Minibinder design against a HindI endonuclease subunit-like protein

The target is the type I restriction enzyme HindI endonuclease subunit-like C-terminal domain-containing protein from Acetobacteraceae.

Target sequence: MPQRNLAIEALKKLLEGQIRSRTRSNITEAEAFSQRLEQAVARYHANALTSVQILDELISMAHDMASARDRGEELGLTQEEIAFYDALAQNKSAKEAMGNPSLRVIATALVKTIRENATVDWTVMAQARAKMRTSVKRLLRHYGYPPDMQDEAVQHILRQAEQFAPIWAGQK

Starting binder sequence: SLKDKFWKVIEFGIDRVVELEKRGKEEKAEEIMDLNAELLRLLKNGKLTDEDLEEVRKEIIEISQ

In silico complex, binder last:
Amino acid sequence: MPQRNLAIEALKKLLEGQIRSRTRSNITEAEAFSQRLEQAVARYHANALTSVQILDELISMAHDMASARDRGEELGLTQEEIAFYDALAQNKSAKEAMGNPSLRVIATALVKTIRENATVDWTVMAQARAKMRTSVKRLLRHYGYPPDMQDEAVQHILRQAEQFAPIWAGQK
Amino acid sequence: SLKDKFWKVIEFGIDRVVELEKRGKEEKAEEIMDLNAELLRLLKNGKLTDEDLEEVRKEIIEISQ
């Protein structure tokens, strides 16, 4: 019993650190793991999970996080394209309606479009941010992303682009 | 393979869209987006051919001029 509580706390801290480190590269993925971790911990504290059950869930989450790193080679996408792919695919109805080839095309187009327009200040300058938002929404419209889901997707895409902005600005 | 050629034409089109947008030629950029969207429909329906890819590539070049 004490040994399991120590293992649970140690694995929780490890997972929290891994989630933080992934936020820069894929905020959509990091937030999904954060929510999953929060729910498991809350259920354990509410006695809805046993110590064995939460430990199994934390181990399963660690495995899923490690497997997520291999998706780029499976999909033929760079890590930046994966991040936008995940932002686009966060809505399961949109993912089903679009399919993998369409989401891959949009993700590639987003990386190239946003990277060419990203300056260090676009995230804080109102006119530059509005132009970026317009460009992203136009892309989604022309590639047939469901209209009623576009605004939410644009929000997720811009949040991810903000994480990349300092990196891309430093490379120019 | 046909899928490899598809991706090469898609990326060629995306690069031209980015270049046209930088020059303020947004209507031409949107035409190329629509051509890429048509290639996607053909792929998803199992009707994409090598001829489709070559024809779209030529259209992208003409739009970009």

All structures here are computed rather than measured, as is every judgment that an edit strengthens, weakens or preserves binding.

Mutant 1. The edit is L43I, in the binder's second helix, where L43 rests against target P101. All told, the variant is predicted to bind more weakly than the parent sequence (the best design so far, here the starting binder). I43 keeps no lasting contact with the target. Isoleucine branches close to the backbone, so it probably cannot extend to the proline ring as leucine does.

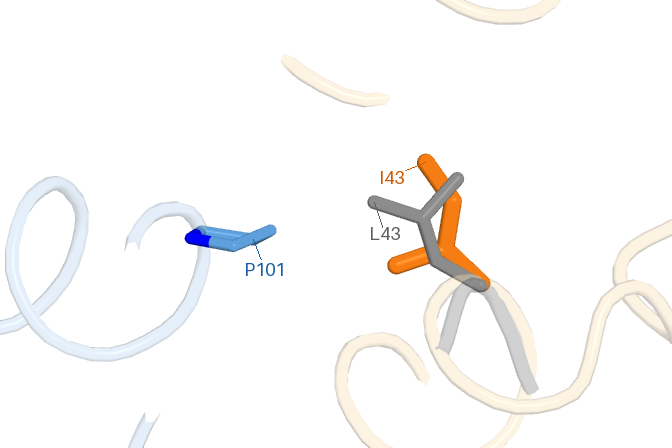
L43I beside target P101, with the old side chain in gray, the new one in orange and target residues in blue. Only one of the repeated predictions is pictured each time, with dashes for its possible hydrogen bonds; the text follows the consensus of the predictions, so the two can differ.

Mutant 2. L40I changes a second-helix leucine that sits among target P101, S102, V105 and Y143. Summed up briefly, the prediction for binding is much worse. I40 holds on to none of these residues, and the binder shifts on the target. The two side chains are the same size and similarly hydrophobic, which suggests that this patch selects for shape.

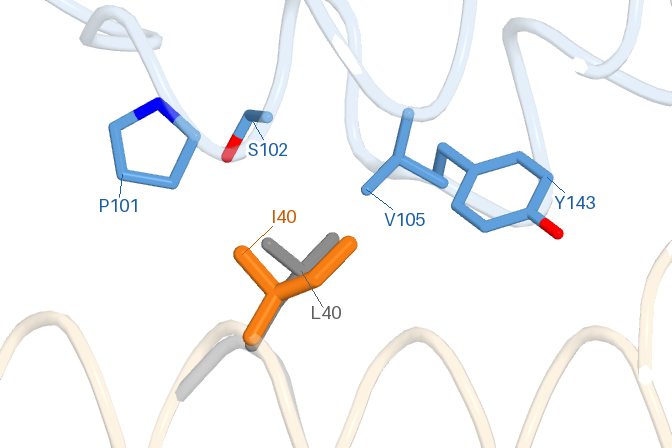
L40I with target P101, S102, V105 and Y143.

Mutant 3. W7Y, I14W and D34Y are made together. In the first helix, W7 lies against target R104 and V105, and I14 against T108, A109 and K112; in the second, D34 hydrogen-bonds to target H142. It would seem that these edits leave predicted affinity far lower. The binder cannot be placed with confidence, so there are no new contacts to read. Tryptophan may be too bulky for the space I14 fills, and tyrosine may be a poor partner for H142, but no edit can be singled out.

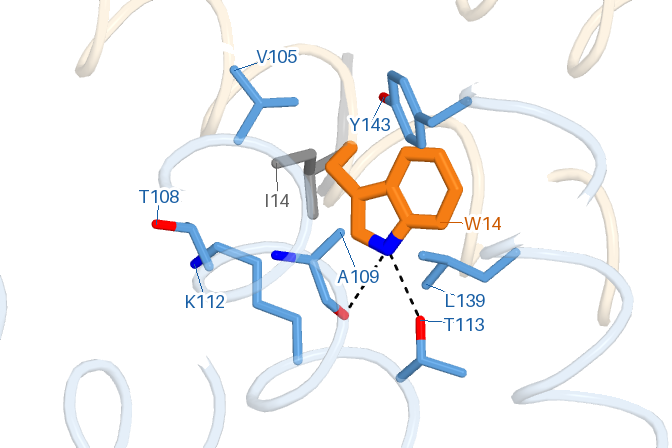
I14W with target V105, T108, A109, K112, T113, L139 and Y143.

Mutant 4. E26A removes a second-helix glutamate that lies along target R138 and forms a salt bridge with it. Predicted binding worsens sharply. The binder shifts, A26 only grazes target R69, and binder M33 loses its contact with target Y143. Alanine has neither the charge nor the length to engage R138, and taking away an acid here with nothing in its place likely loosens this end of the interface.

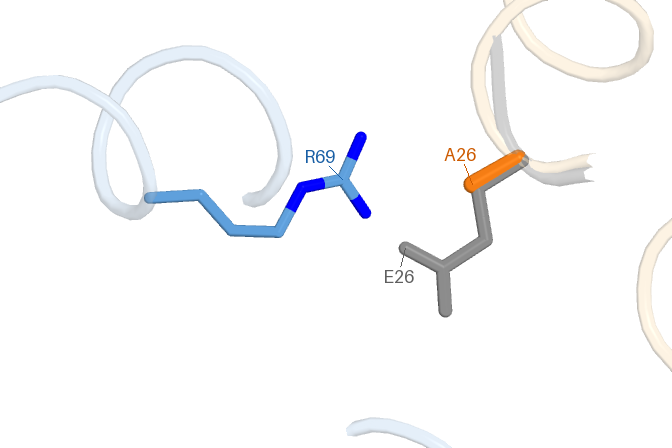
E26A and target R69, with the old binder overlaid on the new pose.

Mutant 5. E30D shortens a second-helix glutamate that touches target R138 and H142. Given this edit, the variant is expected to roughly equal the parent sequence in binding, and the parent is kept. D30 forms a salt bridge with R138 and both touches and hydrogen-bonds to H142, while binder E26 gives up its own salt bridge to R138. The arginine appears to trade one acidic partner for another, with little net change.

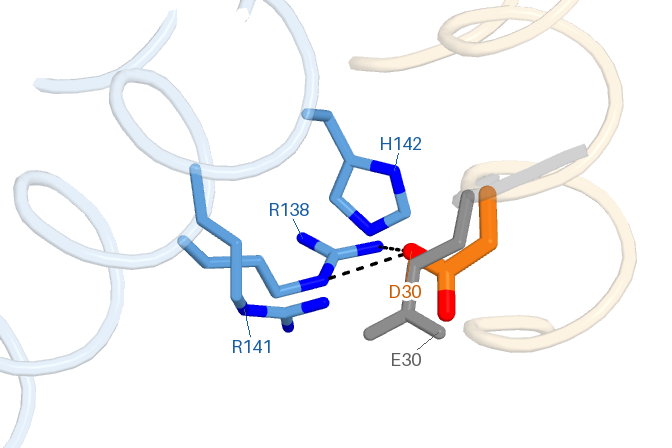
E30D with target R138, R141 and H142.

Mutant 6. L43F puts an aromatic ring in place of the binder leucine that meets target P101. With this edit, predicted affinity rises. F43 keeps the contact with P101 and binder K44 now leans on the proline too, although binder M33 and L40 lose touch with target Y143. Aromatic faces stack well against proline, and phenylalanine plausibly covers a ring that leucine meets less fully and isoleucine misses. L43F is carried forward into the parent sequence.

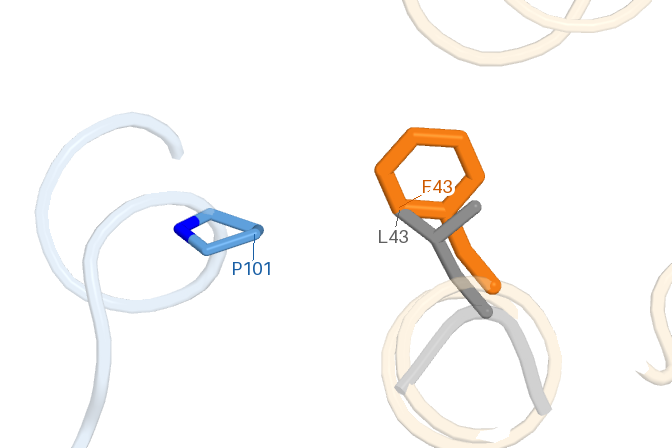
L43F with target P101.

Mutant 7. D34N swaps an acid for an amide at the binder residue that hydrogen-bonds to target H142. Overall, the variant is predicted to bind more weakly. The binder adopts a different pose, in which N34 hydrogen-bonds to target H63 instead. Since the size of the side chain hardly changes, the carboxylate itself may matter, as a stronger hydrogen-bond acceptor for H142 and a source of negative charge near a basic stretch of the target.

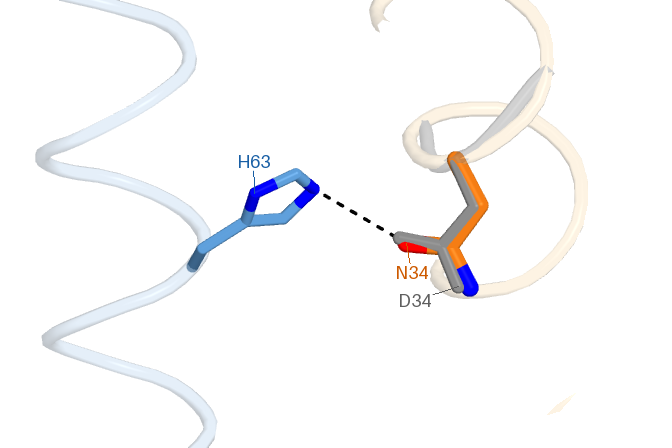
D34N and target H63, with the old binder overlaid on the new pose.

Mutant 8. W7Y, E11N and E30D are combined. In the current parent sequence, W7 touches target P101, R104 and V105, its first-helix neighbor E11 brushes K112, and E30 lies against R138 and H142. In a word, predicted binding is better. Y7 touches only R104, and N11 lightly meets T108 and K112. D30 again hydrogen-bonds to H142 and takes over the R138 salt bridge from binder E26. Elsewhere, binder M33 regains target Y143 and binder N36 gains a hydrogen bond to it. Closer engagement of Y143 may explain the improvement, but the credit cannot be divided among the edits. All three are carried forward.

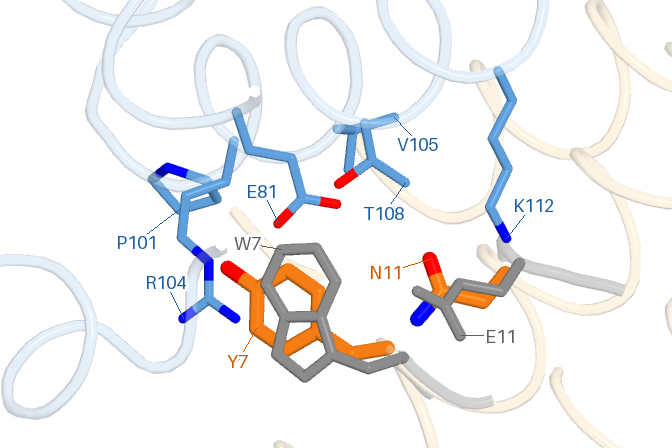
W7Y and E11N with target E81, P101, R104, V105, T108 and K112.

Mutant 9. R16N replaces a first-helix arginine that has no regular contact with the target. The edit seems to leave predicted affinity about where it was. N16 does not engage the target either, which probably explains why losing the length and charge matters so little. The parent sequence is unchanged.

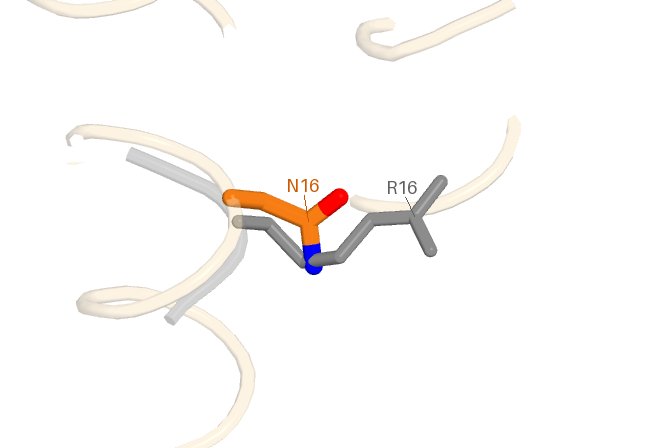
R16N, with no target residue near enough to draw.

Mutant 10. E31Q, in the binder's second helix, comes with D50Y and E51Q, in the third. None of the original residues stays in contact with the target. Predicted binding holds about level, and the edits are not kept. The new side chains are also clear of the target. Acids away from the interface appear dispensable as a group, unlike those that face R138 and H142.

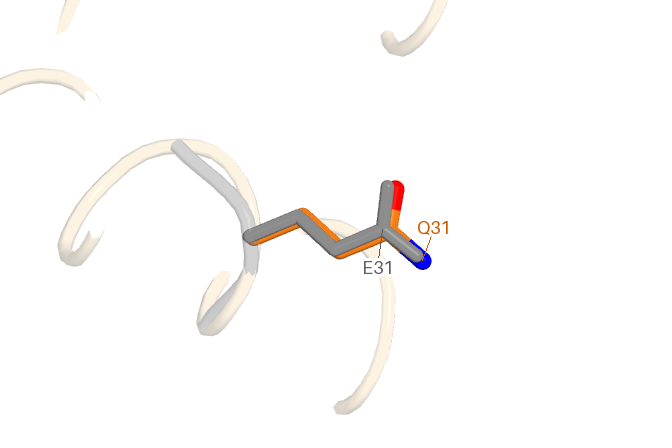
E31Q, with no target residue near enough to draw.

Mutant 11. N45A changes an asparagine toward the end of the binder's second helix that makes no sustained target contact. The variant is expected to fall far short of the parent sequence in binding. A45 does not touch the target, yet binder D30 loses its hydrogen bond to target H142, binder M33 loses target Y143, and binder K3 moves away from the like-charged target R104. The contacts at position 45 do not explain this. Asparagine often helps terminate a helix, so the edit may disturb the binder's own shape.

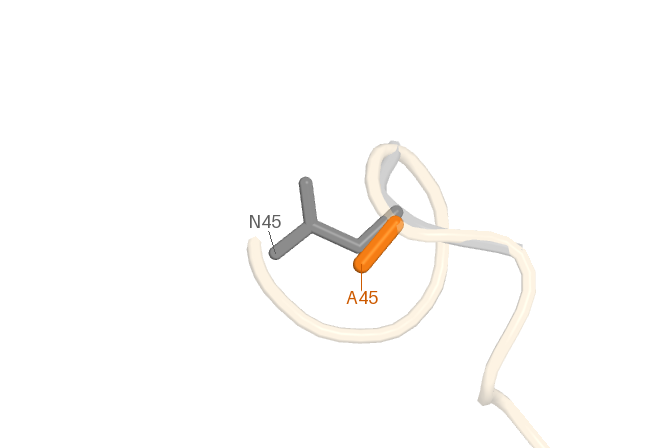
N45A, with the old binder overlaid on the new pose and no target residue near enough to draw.

Mutant 12. Y7W restores the starting tryptophan in place of the binder tyrosine that rests on target R104. Modelled affinity holds roughly steady, so Y7 stays. W7 spreads across target P101, R104 and V105, and binder K3 no longer sits near R104, but binder N36 loses its hydrogen bond to target Y143. These changes may offset one another. Either ring serves, which suggests that W7Y is not essential to the gain in mutant 8.

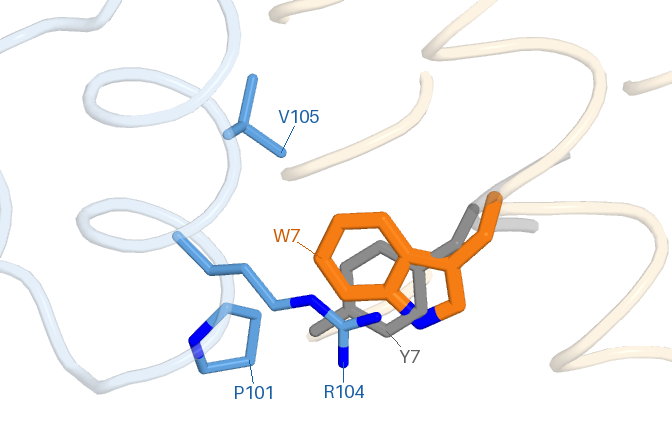
Y7W with target P101, R104 and V105.

Mutant 13. N36Y enlarges the second-helix residue that touches and hydrogen-bonds to target Y143. On balance, the variant is predicted to bind far more weakly. The binder takes a different pose, with Y36 against target I59. A compact amide fits beside Y143, whereas a tyrosine ring probably has no room there in the original arrangement.

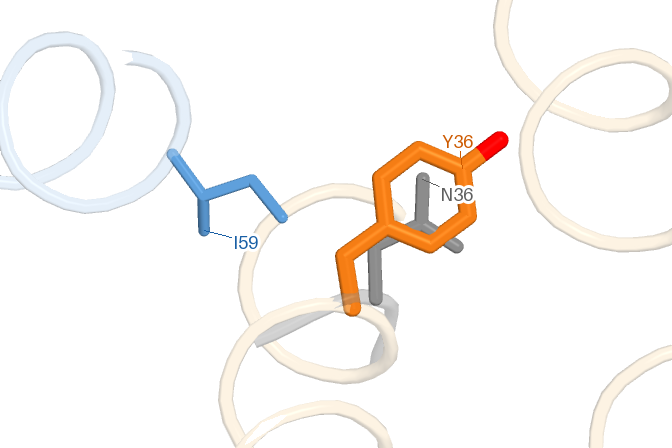
N36Y and target I59, with the old binder overlaid on the new pose.

Mutant 14. N11S, E21D and M33F are made together. In the first helix, N11 skims target T108 and K112, and E21 forms a salt bridge with R138; in the second, M33 lies against target H142 and Y143. The short verdict on predicted binding is much worse. No reliable placement of the binder emerges. Aspartate may be too short to reach R138 from position 21, and a rigid phenylalanine may not fit where flexible methionine does, but this mutant cannot separate the causes.

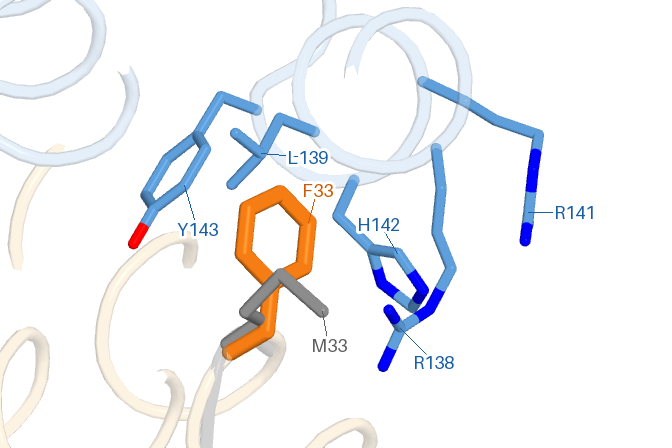
M33F with target R138, L139, R141, H142 and Y143, the variant overlaid on the earlier design's pose.

Mutant 15. Y7F, E21M and D30F are combined. Binder Y7 touches target R104, E21 and D30 form salt bridges with target R138, and D30 also hydrogen-bonds to H142. These edits appear to leave predicted affinity lower. The binder settles elsewhere on the target, with F7 against R4 and S51, M21 against L14, and F30 against A62, H63 and A66. Replacing the acidic partners of R138 with hydrophobic residues plausibly removes what directs the binder to its site, though no edit is tested alone.

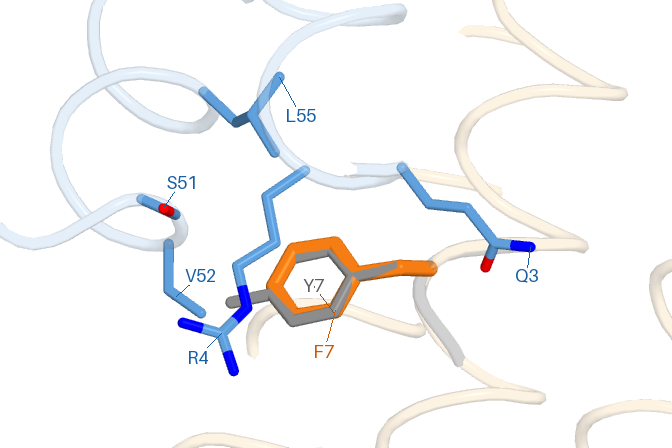
Y7F with target Q3, R4, S51, V52 and L55, the old binder overlaid on the new pose.

Mutant 16. N11S, now alone, shortens the binder residue in glancing contact with target T108 and K112. Predicted binding stays about the same, and N11 is retained. S11 hydrogen-bonds to K112, binder D15 comes to lie against that lysine, and binder F6 gains target V105, while binder M33 loses target Y143. Either small polar residue seems to suit this position. The loss in mutant 14 therefore more likely involves E21D, M33F or both.

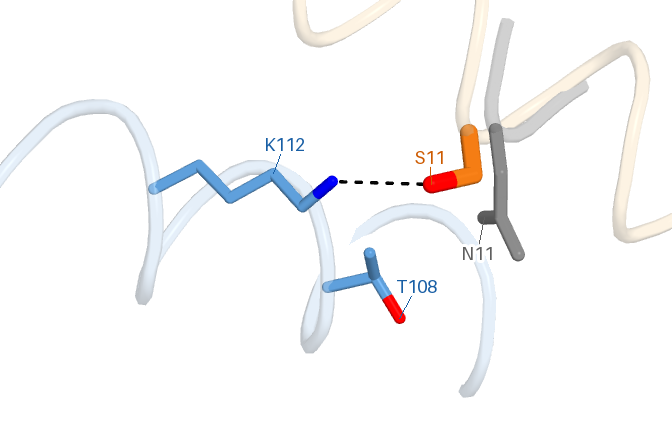
N11S with target T108 and K112.

The best design overall is mutant 8, which carries W7Y, E11N, E30D and L43F. It is predicted to bind far better than the starting binder, and its interface is modelled with confidence.

Final binder sequence: SLKDKFYKVINFGIDRVVELEKRGKEEKADEIMDLNAELLRLFKNGKLTDEDLEEVRKEIIEISQ

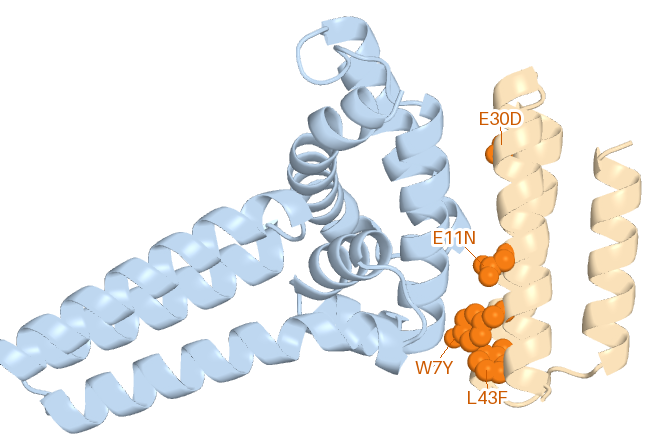
The whole final complex, with the target in pale blue, the binder in pale orange and the side chains that differ from the start as orange spheres.

Against this helical target site, the predictions favor hydrophobic side chains of the right shape, supported by well-placed charges. Around target P101, S102 and V105, they favor leucine at binder position 40 and phenylalanine at 43, with isoleucine to be avoided at both. Binder position 7 takes tyrosine or tryptophan against target R104, and position 11 takes asparagine or serine near K112. Binder I10 and I14 cover the target from V105 to K112, V18 meets K112 and E116, D15 and K22 pair with K112 and E116 respectively, and K44 hydrogen-bonds to S102 and the backbone of M98. None of these six residues is edited alone, so their roles rest on the modelled contacts.

Around target R138 and H142, the predictions favor acids on the binder: E21 and E26, aspartate or glutamate at 30, and aspartate rather than asparagine at 34. Beside target Y143, the favored design has flexible M33 and small, polar N36. The predictions argue against removing these acids, placing tyrosine at 36, or replacing N45 with alanine, even though N45 makes no lasting target contact. Large rings at binder positions 14, 30, 33 and 34 are suspect, but appear only alongside other edits. Positions 16, 31, 50 and 51 tolerate the edits tried, with no predicted gain.